Pairing a minibinder with a halobacterial UspA domain

A lone tyrosine stood out at the binding site on this UspA domain protein from Halobacteria. It was the only aromatic residue in a surface built from a beta strand, neighboring helices and the chain's two ends. A script made substitutions in a 70-residue minibinder, each time starting from the best design so far, the baseline. All structures and binding outcomes here were computational predictions, not measured results.

The target sequence: MTDLLQRTLVPVKNSDDAIATCTALADYLDGDTKLVAILHVAEQTEGYMDHASPEALRERANELFALCGKQLDESLPVRTELRFGTDVVEEIAEAAVELDVDAIVFRPCSERRLTDLLSGDAERRLLRNAPCPVVTLSDDGGVSEVSA

The starting binder: SSKKITEIEAFNVDGLLIIEFKDKNGKVLLAVKLRPPPVSELTIPGYSLEIIPYYDENGEEKWKVIIRKN

Predicted structure:
């Protein structure tokens, strides 16, 4: 029997992804959680060099990882991973295999803007290539109740 | 949480099995999307899922899901 949320891969592109995805995921995690692998892919465009230094890219990634960590219980087994590549979907699929995750938790399906320049649905490409189930969570999980 | 799952629906779309966990208004709170396994048992918090293959009248492989609340 596979518990789909025991070992998760959580791709995050930006601060909004980091906050929304990790906030939504936190409601489904508990003491049985074995891995939360937060992944950022620093995208390299073919024919262009990214002018940001490796140190600057790592610093940005660390900022995203810290935002994710703020949404998650500090007792959870969080791992952070920075990868470089020209194909974000391929990097996600490779990480999922390498980290032996049970599921990829993809950003909320209510995203309205294109996630890349000209290509189609990144979710569709991921579902075609993923070695494990893809889980999407609602980003409409806001609660108006008072927090302590 | 303010989210409460009251309905679970599973269906086949273009060779994928999609399982939607919905609230009372039909809003999808969580969706599990996967390429169909031949036989599989999965759990998600609160639910156990059993995925069973079958062949439709055209001989195409489809999947049904048995869902148990834990």
């Amino acid at each position: 029997m596979t518990d789909l949320l025991q070992r998760t891969l959580v791709p995050v592109k930006n601060s909004d992804d980091a906050i929304a995805t990790c906030t939504a995921l936190a409601d489904y995690l508990d003491g049985d959680t074995k891995l939360v692998a937060i992944l950022h892919v620093a995208e390299q465009t073919e024919g262009y060099m990214d002018h940001a230094s490796p140190e600057a890219l790592r610093e940005r990634a660390n900022e995203l990882f810290a935002l994710c960590g703020k949404q998650l219980d500090e007792s959870l087994p969080v791992r952070t991973e920075l990868r470089f590549g020209t194909d974000v979907v391929e990097e996600i699929a490779e990480a999922a295999v390498e980290l032996d995750v049970d599921a990829i938790v993809f950003r909320p399906c209510s995203e309205r803007r294109l996630t890349d320049l000209l290509s189609g649905d990144a979710e569709r490409r991921l579902l075609r290539n993923a070695p494990c189930p893809v889980v999407t969570l609602s980003d409409d999980g806001g609660v108006s109740e008072v927090s302590a | 949480s303010s989210k409460k799952i009251t309905e679970i629906e599973a269906f086949n779309v273009d060779g994928l099995l999609i399982i939607e966990f919905k609230d009372k208004n039909g809003k999808v709170l969580l969706a599990v999307k996967l390429r169909p396994p031949p036989v599989s048992e999965l759990t998600i918090p609160g639910y156990s899922l059993e995925i069973i293959p079958y062949y439709d009248e055209n001989g195409e492989e489809k999947w049904k899901v048995i869902i148990r609340k834990n």

At the start, the binder's third strand ran alongside the target's strand, with Leu29, Ala31 and Lys33 making backbone hydrogen bonds to target Ser138, Thr136 and Val134. Its fourth strand paired with the target's N-terminus.

The L30W and A31R variant looked like a worse binder than the baseline in the model. Binder Leu30 had rested against target Tyr28, Val135 and Leu137. Tryptophan kept those neighbors, reached target Leu5 and hydrogen-bonded to Tyr28, while Arg31 made only the backbone bond alanine already had. The added contacts did not explain the decline, though fitting two large side chains onto the paired strand may have been costly.

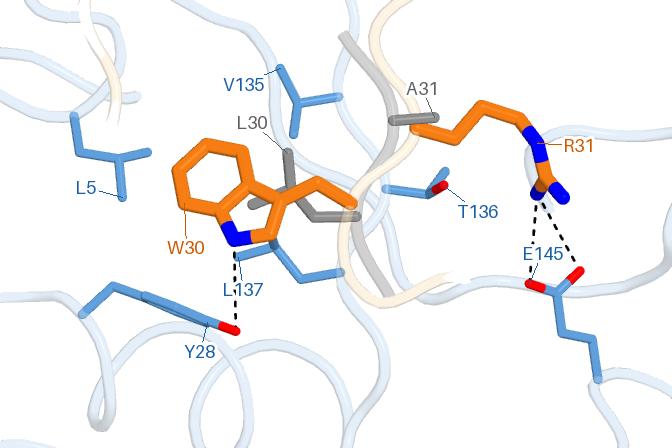
L30W and A31R near target Leu5, Tyr28, Val135, Thr136 and Leu137, with old side chains gray, new ones orange and target residues blue. The close-ups each come from a single predicted structure, whose polar contacts are dashed; the description keeps to bonds found in a majority of the models.

According to the prediction, the L30F and L42T variant bound worse than the baseline. The model could not place it reliably, so there were no new contacts to read. Phenylalanine may have fitted poorly beside target Tyr28, or the small, polar threonine may have covered target Leu4 less well than leucine had.

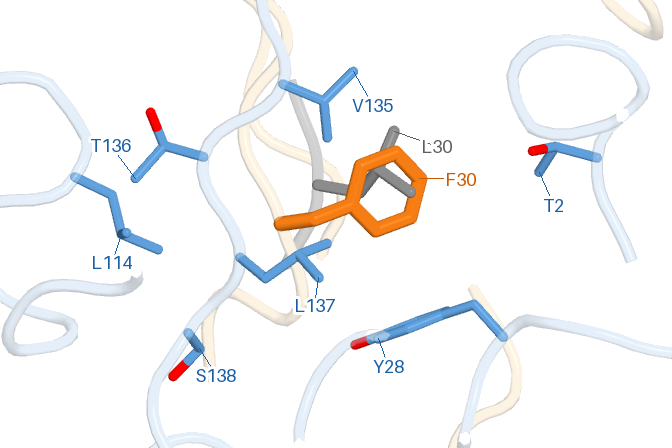
L30F with target Tyr28, Val135 and Leu137.

It seemed that A31V and L42V, placed in the baseline, were unfavorable to predicted binding. Binder Val31 kept the backbone bond to target Thr136 and added a contact with Leu114. Val42 still touched target Leu4, but a shorter side chain may have buried less of it.

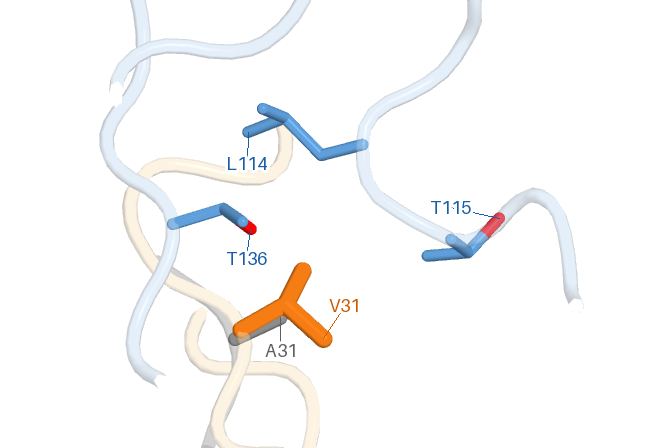
A31V with target Leu114, Thr115 and Thr136.

With K3M, R35L and L42Q, binding was predicted to be poorer. Binder Arg35 had lain against target Arg128 and hydrogen-bonded to its backbone, whereas leucine met Pro131, Cys132 and Pro133 instead. The binder shifted, residue 3 moved from target Gly141 to Tyr28, and binder Phe11 and Val13 found the region around target Thr115. Losing the hold on Arg128 could have hurt, as could setting polar Gln42 against target Leu4.

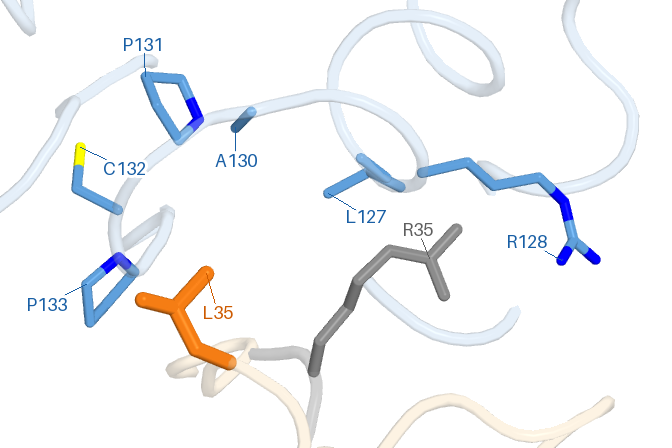
R35L with target Arg128, Pro131, Cys132 and Pro133.

The A31H, T43Y and I44Q variant lost a great deal of predicted affinity. No dependable bound structure emerged. Binder Ala31 and Thr43 had made backbone bonds to target Thr136 and the N-terminus respectively, and Ile44 had grazed target Leu5. Bulky rings in both paired strands may have kept the backbones apart.

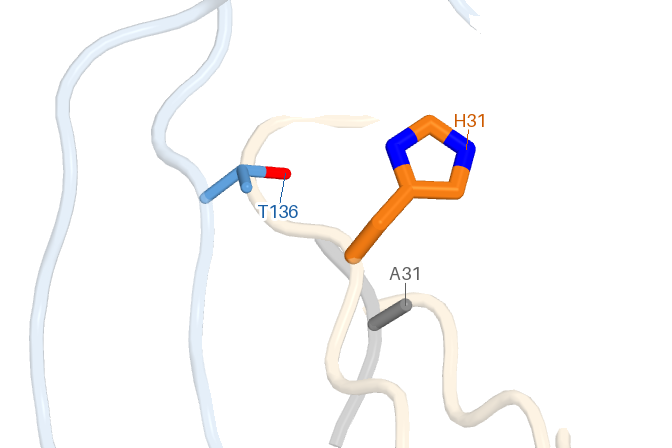
A31H with target Thr136.

As for A31V with K33Q, the binder was predicted to end up binding about as well as before. Val31 again reached target Leu114. Gln33 lost lysine's salt bridge to target Glu123 but kept the Leu127 contact and the backbone bond to Val134, suggesting that the charge was dispensable. The result also pointed to L42V as the earlier liability, unless K33Q was offsetting a cost of A31V.

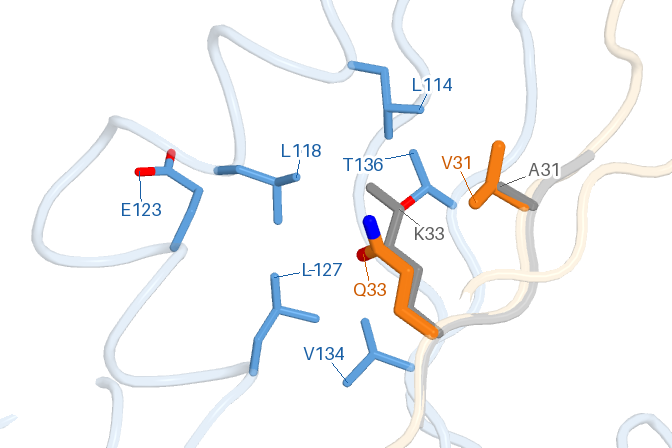
K33Q and A31V with target Leu114, Glu123, Leu127, Val134 and Thr136.

The V32L and I44V variant looked like a weaker binder in the model. Binder Leu32 added target Val135 to its Leu4 contact, and Val44 touched Thr2 where isoleucine had brushed Leu5. Meanwhile, binder Leu30 lost target Tyr28, and binder Arg35 came close to the like charge of target Arg128. The longer leucine may have nudged the strand out of its fit.

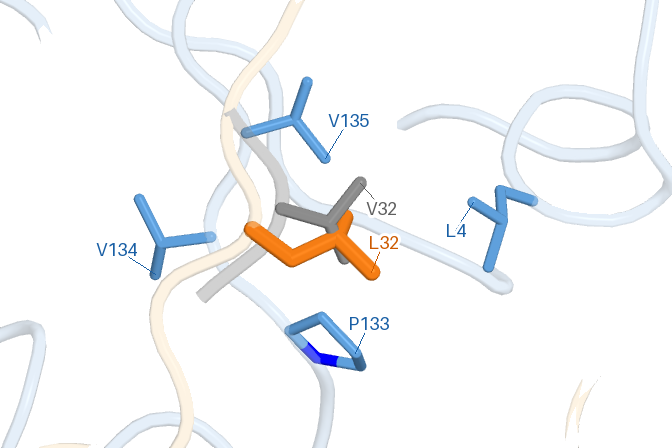
V32L with target Leu4, Pro133, Val134 and Val135.

The prediction had the S2K and T43S variant binding better than the baseline. Lys2 gave up serine's contact with target Val143. Ser43 preserved threonine's contact with target Met1 and its backbone bonds to Thr2 and Leu4, and binder Lys33 gained a contact with Thr136. Shedding a methyl group may have let the chains settle together, but the contacts offered no clear cause. Both substitutions entered the baseline.

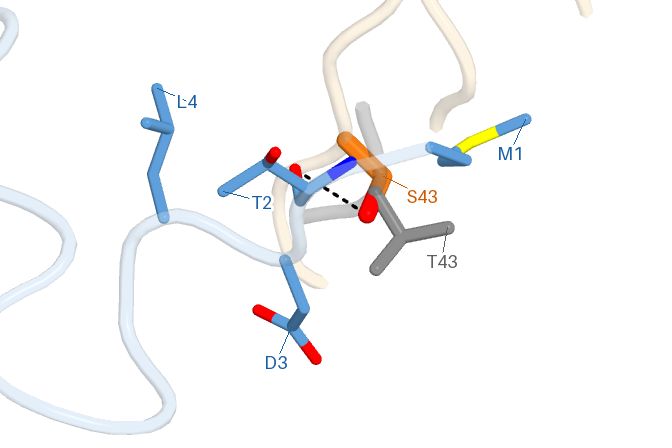
T43S with target Met1, Thr2, Asp3 and Leu4.

V28I and S43P appeared strongly unfavorable to predicted binding. The model found no trustworthy placement. Binder Val28 had only skimmed target Leu114 and Ser138, whereas Ser43 had been bonded to the target's N-terminal backbone. Proline has no amide hydrogen to donate and fits poorly within a strand, making it the likelier culprit.

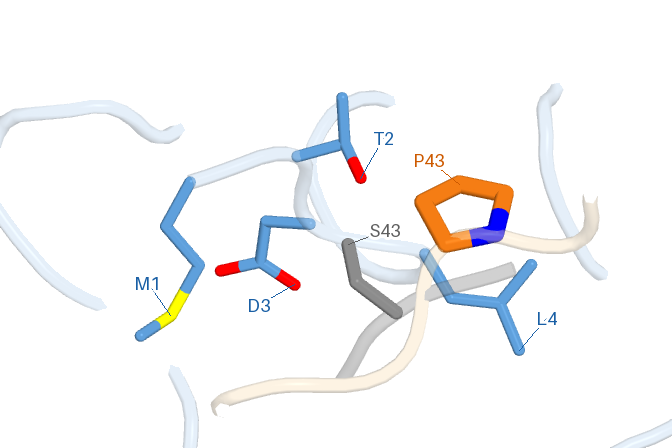
S43P with target Met1, Thr2, Asp3 and Leu4.

If S1G, K4E and E41S were made, binding was expected to be poorer. Binder Gly1 just brushed target Gly142, and residue 4 had no lasting target contact with either charge. Ser41 retained glutamate's contact with target Met1 and its backbone bond to Thr2, although binder Lys33 lost Thr136. These small differences left the decline largely unexplained.

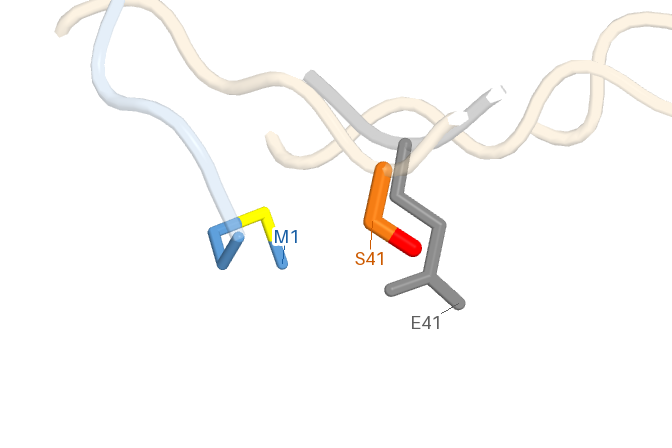
E41S with target Met1.

The K3V, I18Q and S43D variant suffered a large loss of predicted affinity. Its bound position was too uncertain to interpret. Valine could not form the salt bridge that binder Lys3 made with target Asp140 in this baseline. Aspartate is a poor strand former and would have put a negative charge near target Asp3. Ile18 had no regular target contact, so glutamine there may have disturbed the binder's own fold.

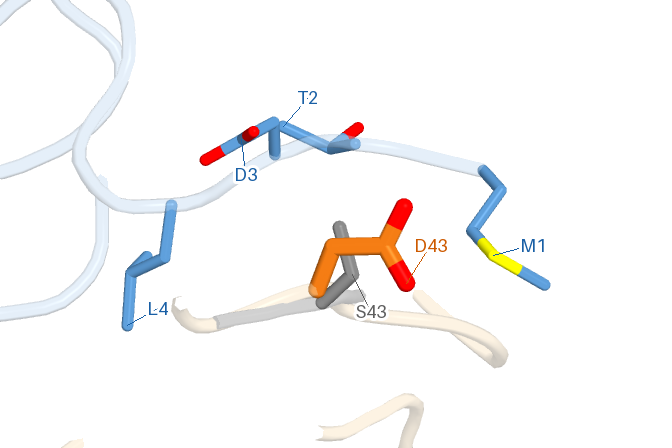
S43D with target Met1, Thr2, Asp3 and Leu4.

With K22Y and L42F, the binder ended up binding worse in the model. Tyr22 made only a glancing contact with target Arg113, and Phe42 touched target Leu4 as leucine had. Binder Val39 gained target Pro133, but binder Glu41 lost its backbone bond to Thr2. The pairing may have loosened locally, though neither substitution was tested alone.

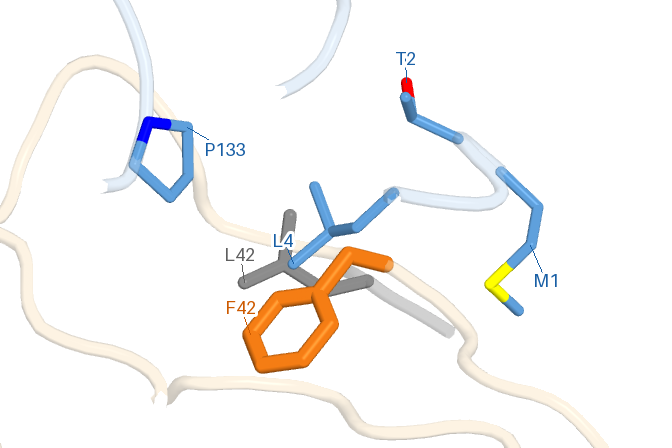
L42F with target Met1, Thr2, Leu4 and Pro133.

The L16F, K33I and R35Y variant looked like a better binder than the baseline in the prediction. Phe16 kept leucine's contacts with target Leu118 and Leu127 and extended to Arg128. Ile33 gave up target Glu123 and Thr136 while holding Leu127 and the backbone bond to Val134. Tyr35 lay against target Arg128 and hydrogen-bonded to it. Aromatic rings make good partners for arginine, and removing two positive charges nearby may also have helped. All three substitutions were carried forward, with the credit shared.

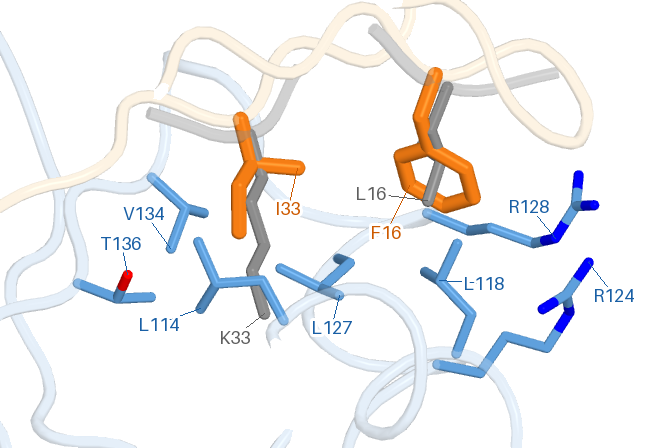
K33I and L16F with target Leu118, Leu127, Arg128, Val134 and Thr136.

According to the prediction, the V13I and L42Y variant bound about the same as the baseline. Binder Ile13 added target Thr115 to its Leu118 contact, and Tyr42 added target Pro133 to Thr2 and Leu4. Position 42 could apparently accommodate a ring, at least alongside V13I, but the wider contact brought no computed gain and neither substitution was kept.

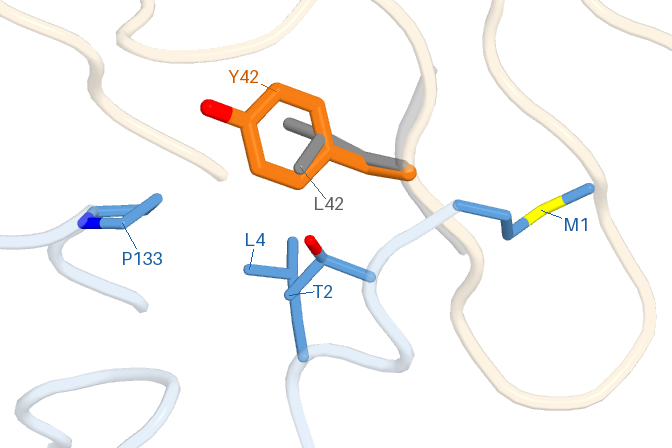
L42Y with target Met1, Thr2, Leu4 and Pro133.

It seemed that V28L and Y35Q were unfavorable to modelled binding. Binder Leu28 gained a backbone hydrogen bond to target Ser138. Gln35 left target Arg128 and bonded to the backbones of Leu127 and Cys132. Elsewhere, binder Leu30 lost target Val135, Glu41 lost its bond to Thr2, and Ile44 traded Leu4 for Leu5. As with R35L, the decline coincided with position 35 leaving Arg128, which suggested that this contact mattered.

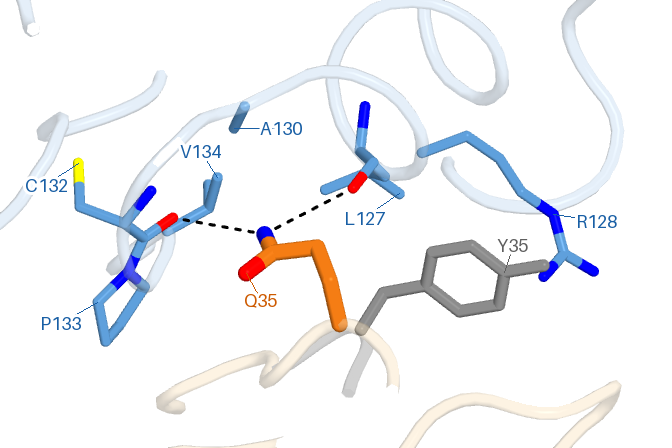
Y35Q with target Leu127, Arg128 and Cys132.

If T6D and P45L were made, binding was expected to be better. Binder residue 6 had no stable target contact before or after. Pro45 had touched target Leu5, whereas Leu45 reached Tyr28 and binder Ile44 picked up Leu5. This hydrophobic coverage plausibly outweighed the loss of binder Glu41's backbone bond to target Thr2, although an indirect effect of Asp6 remained possible. Both substitutions were kept.

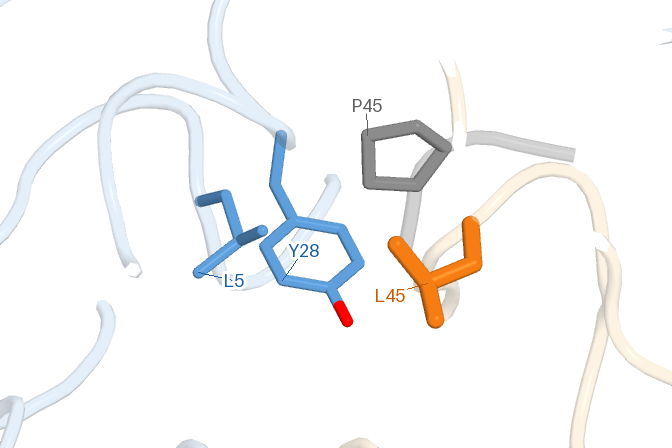
P45L with target Leu5 and Tyr28.

That variant was the best overall, carrying S2K, T6D, L16F, K33I, R35Y, T43S and P45L. It was predicted to bind far better than the starting design, with a confidently modelled interface.

The final binder: SKKKIDEIEAFNVDGFLIIEFKDKNGKVLLAVILYPPPVSELSILGYSLEIIPYYDENGEEKWKVIIRKN

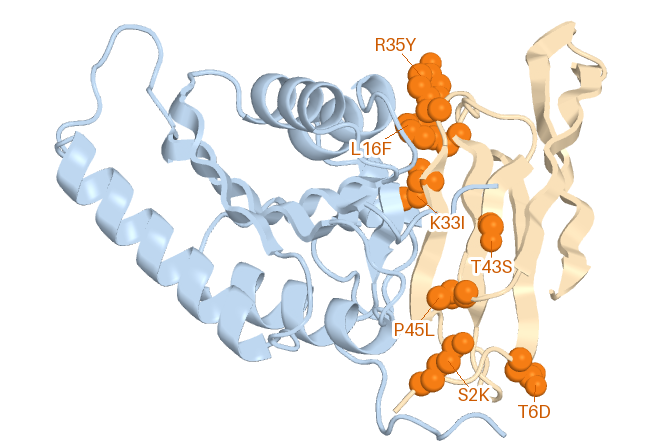
The final complex, with the target pale blue, the binder pale orange and side chains that differ from the start as orange spheres.

For this target, the predictions favored a paired backbone flanked by well-fitted hydrophobic side chains. Binder positions 29, 31 and 33 bonded to the target's strand, and position 43 to its N-terminus. Small residues suited 31 and 43, with alanine and serine in the best design. Leu30 and Leu45 covered target Tyr28, while Val32, Leu42 and Ile44 gathered around target Leu4. Against the helical patch of target Leu118, Leu127 and Arg128, the model preferred aromatics at binder positions 16 and 35 together with isoleucine at 33. Salt bridges sat around the rim, from binder Lys3, Asp14 and Lys24 to target Asp27, Arg124 and Glu145.

The predictions argued against rings at binder position 30, arginine or histidine at 31, shorter or polar aliphatic replacements for Leu42, and side chains at 35 that abandoned target Arg128. The steepest computed losses came with tyrosine, proline or aspartate at 43. Because every variant combined substitutions, these preferences were inferences, and added contacts alone were a poor guide to predicted binding.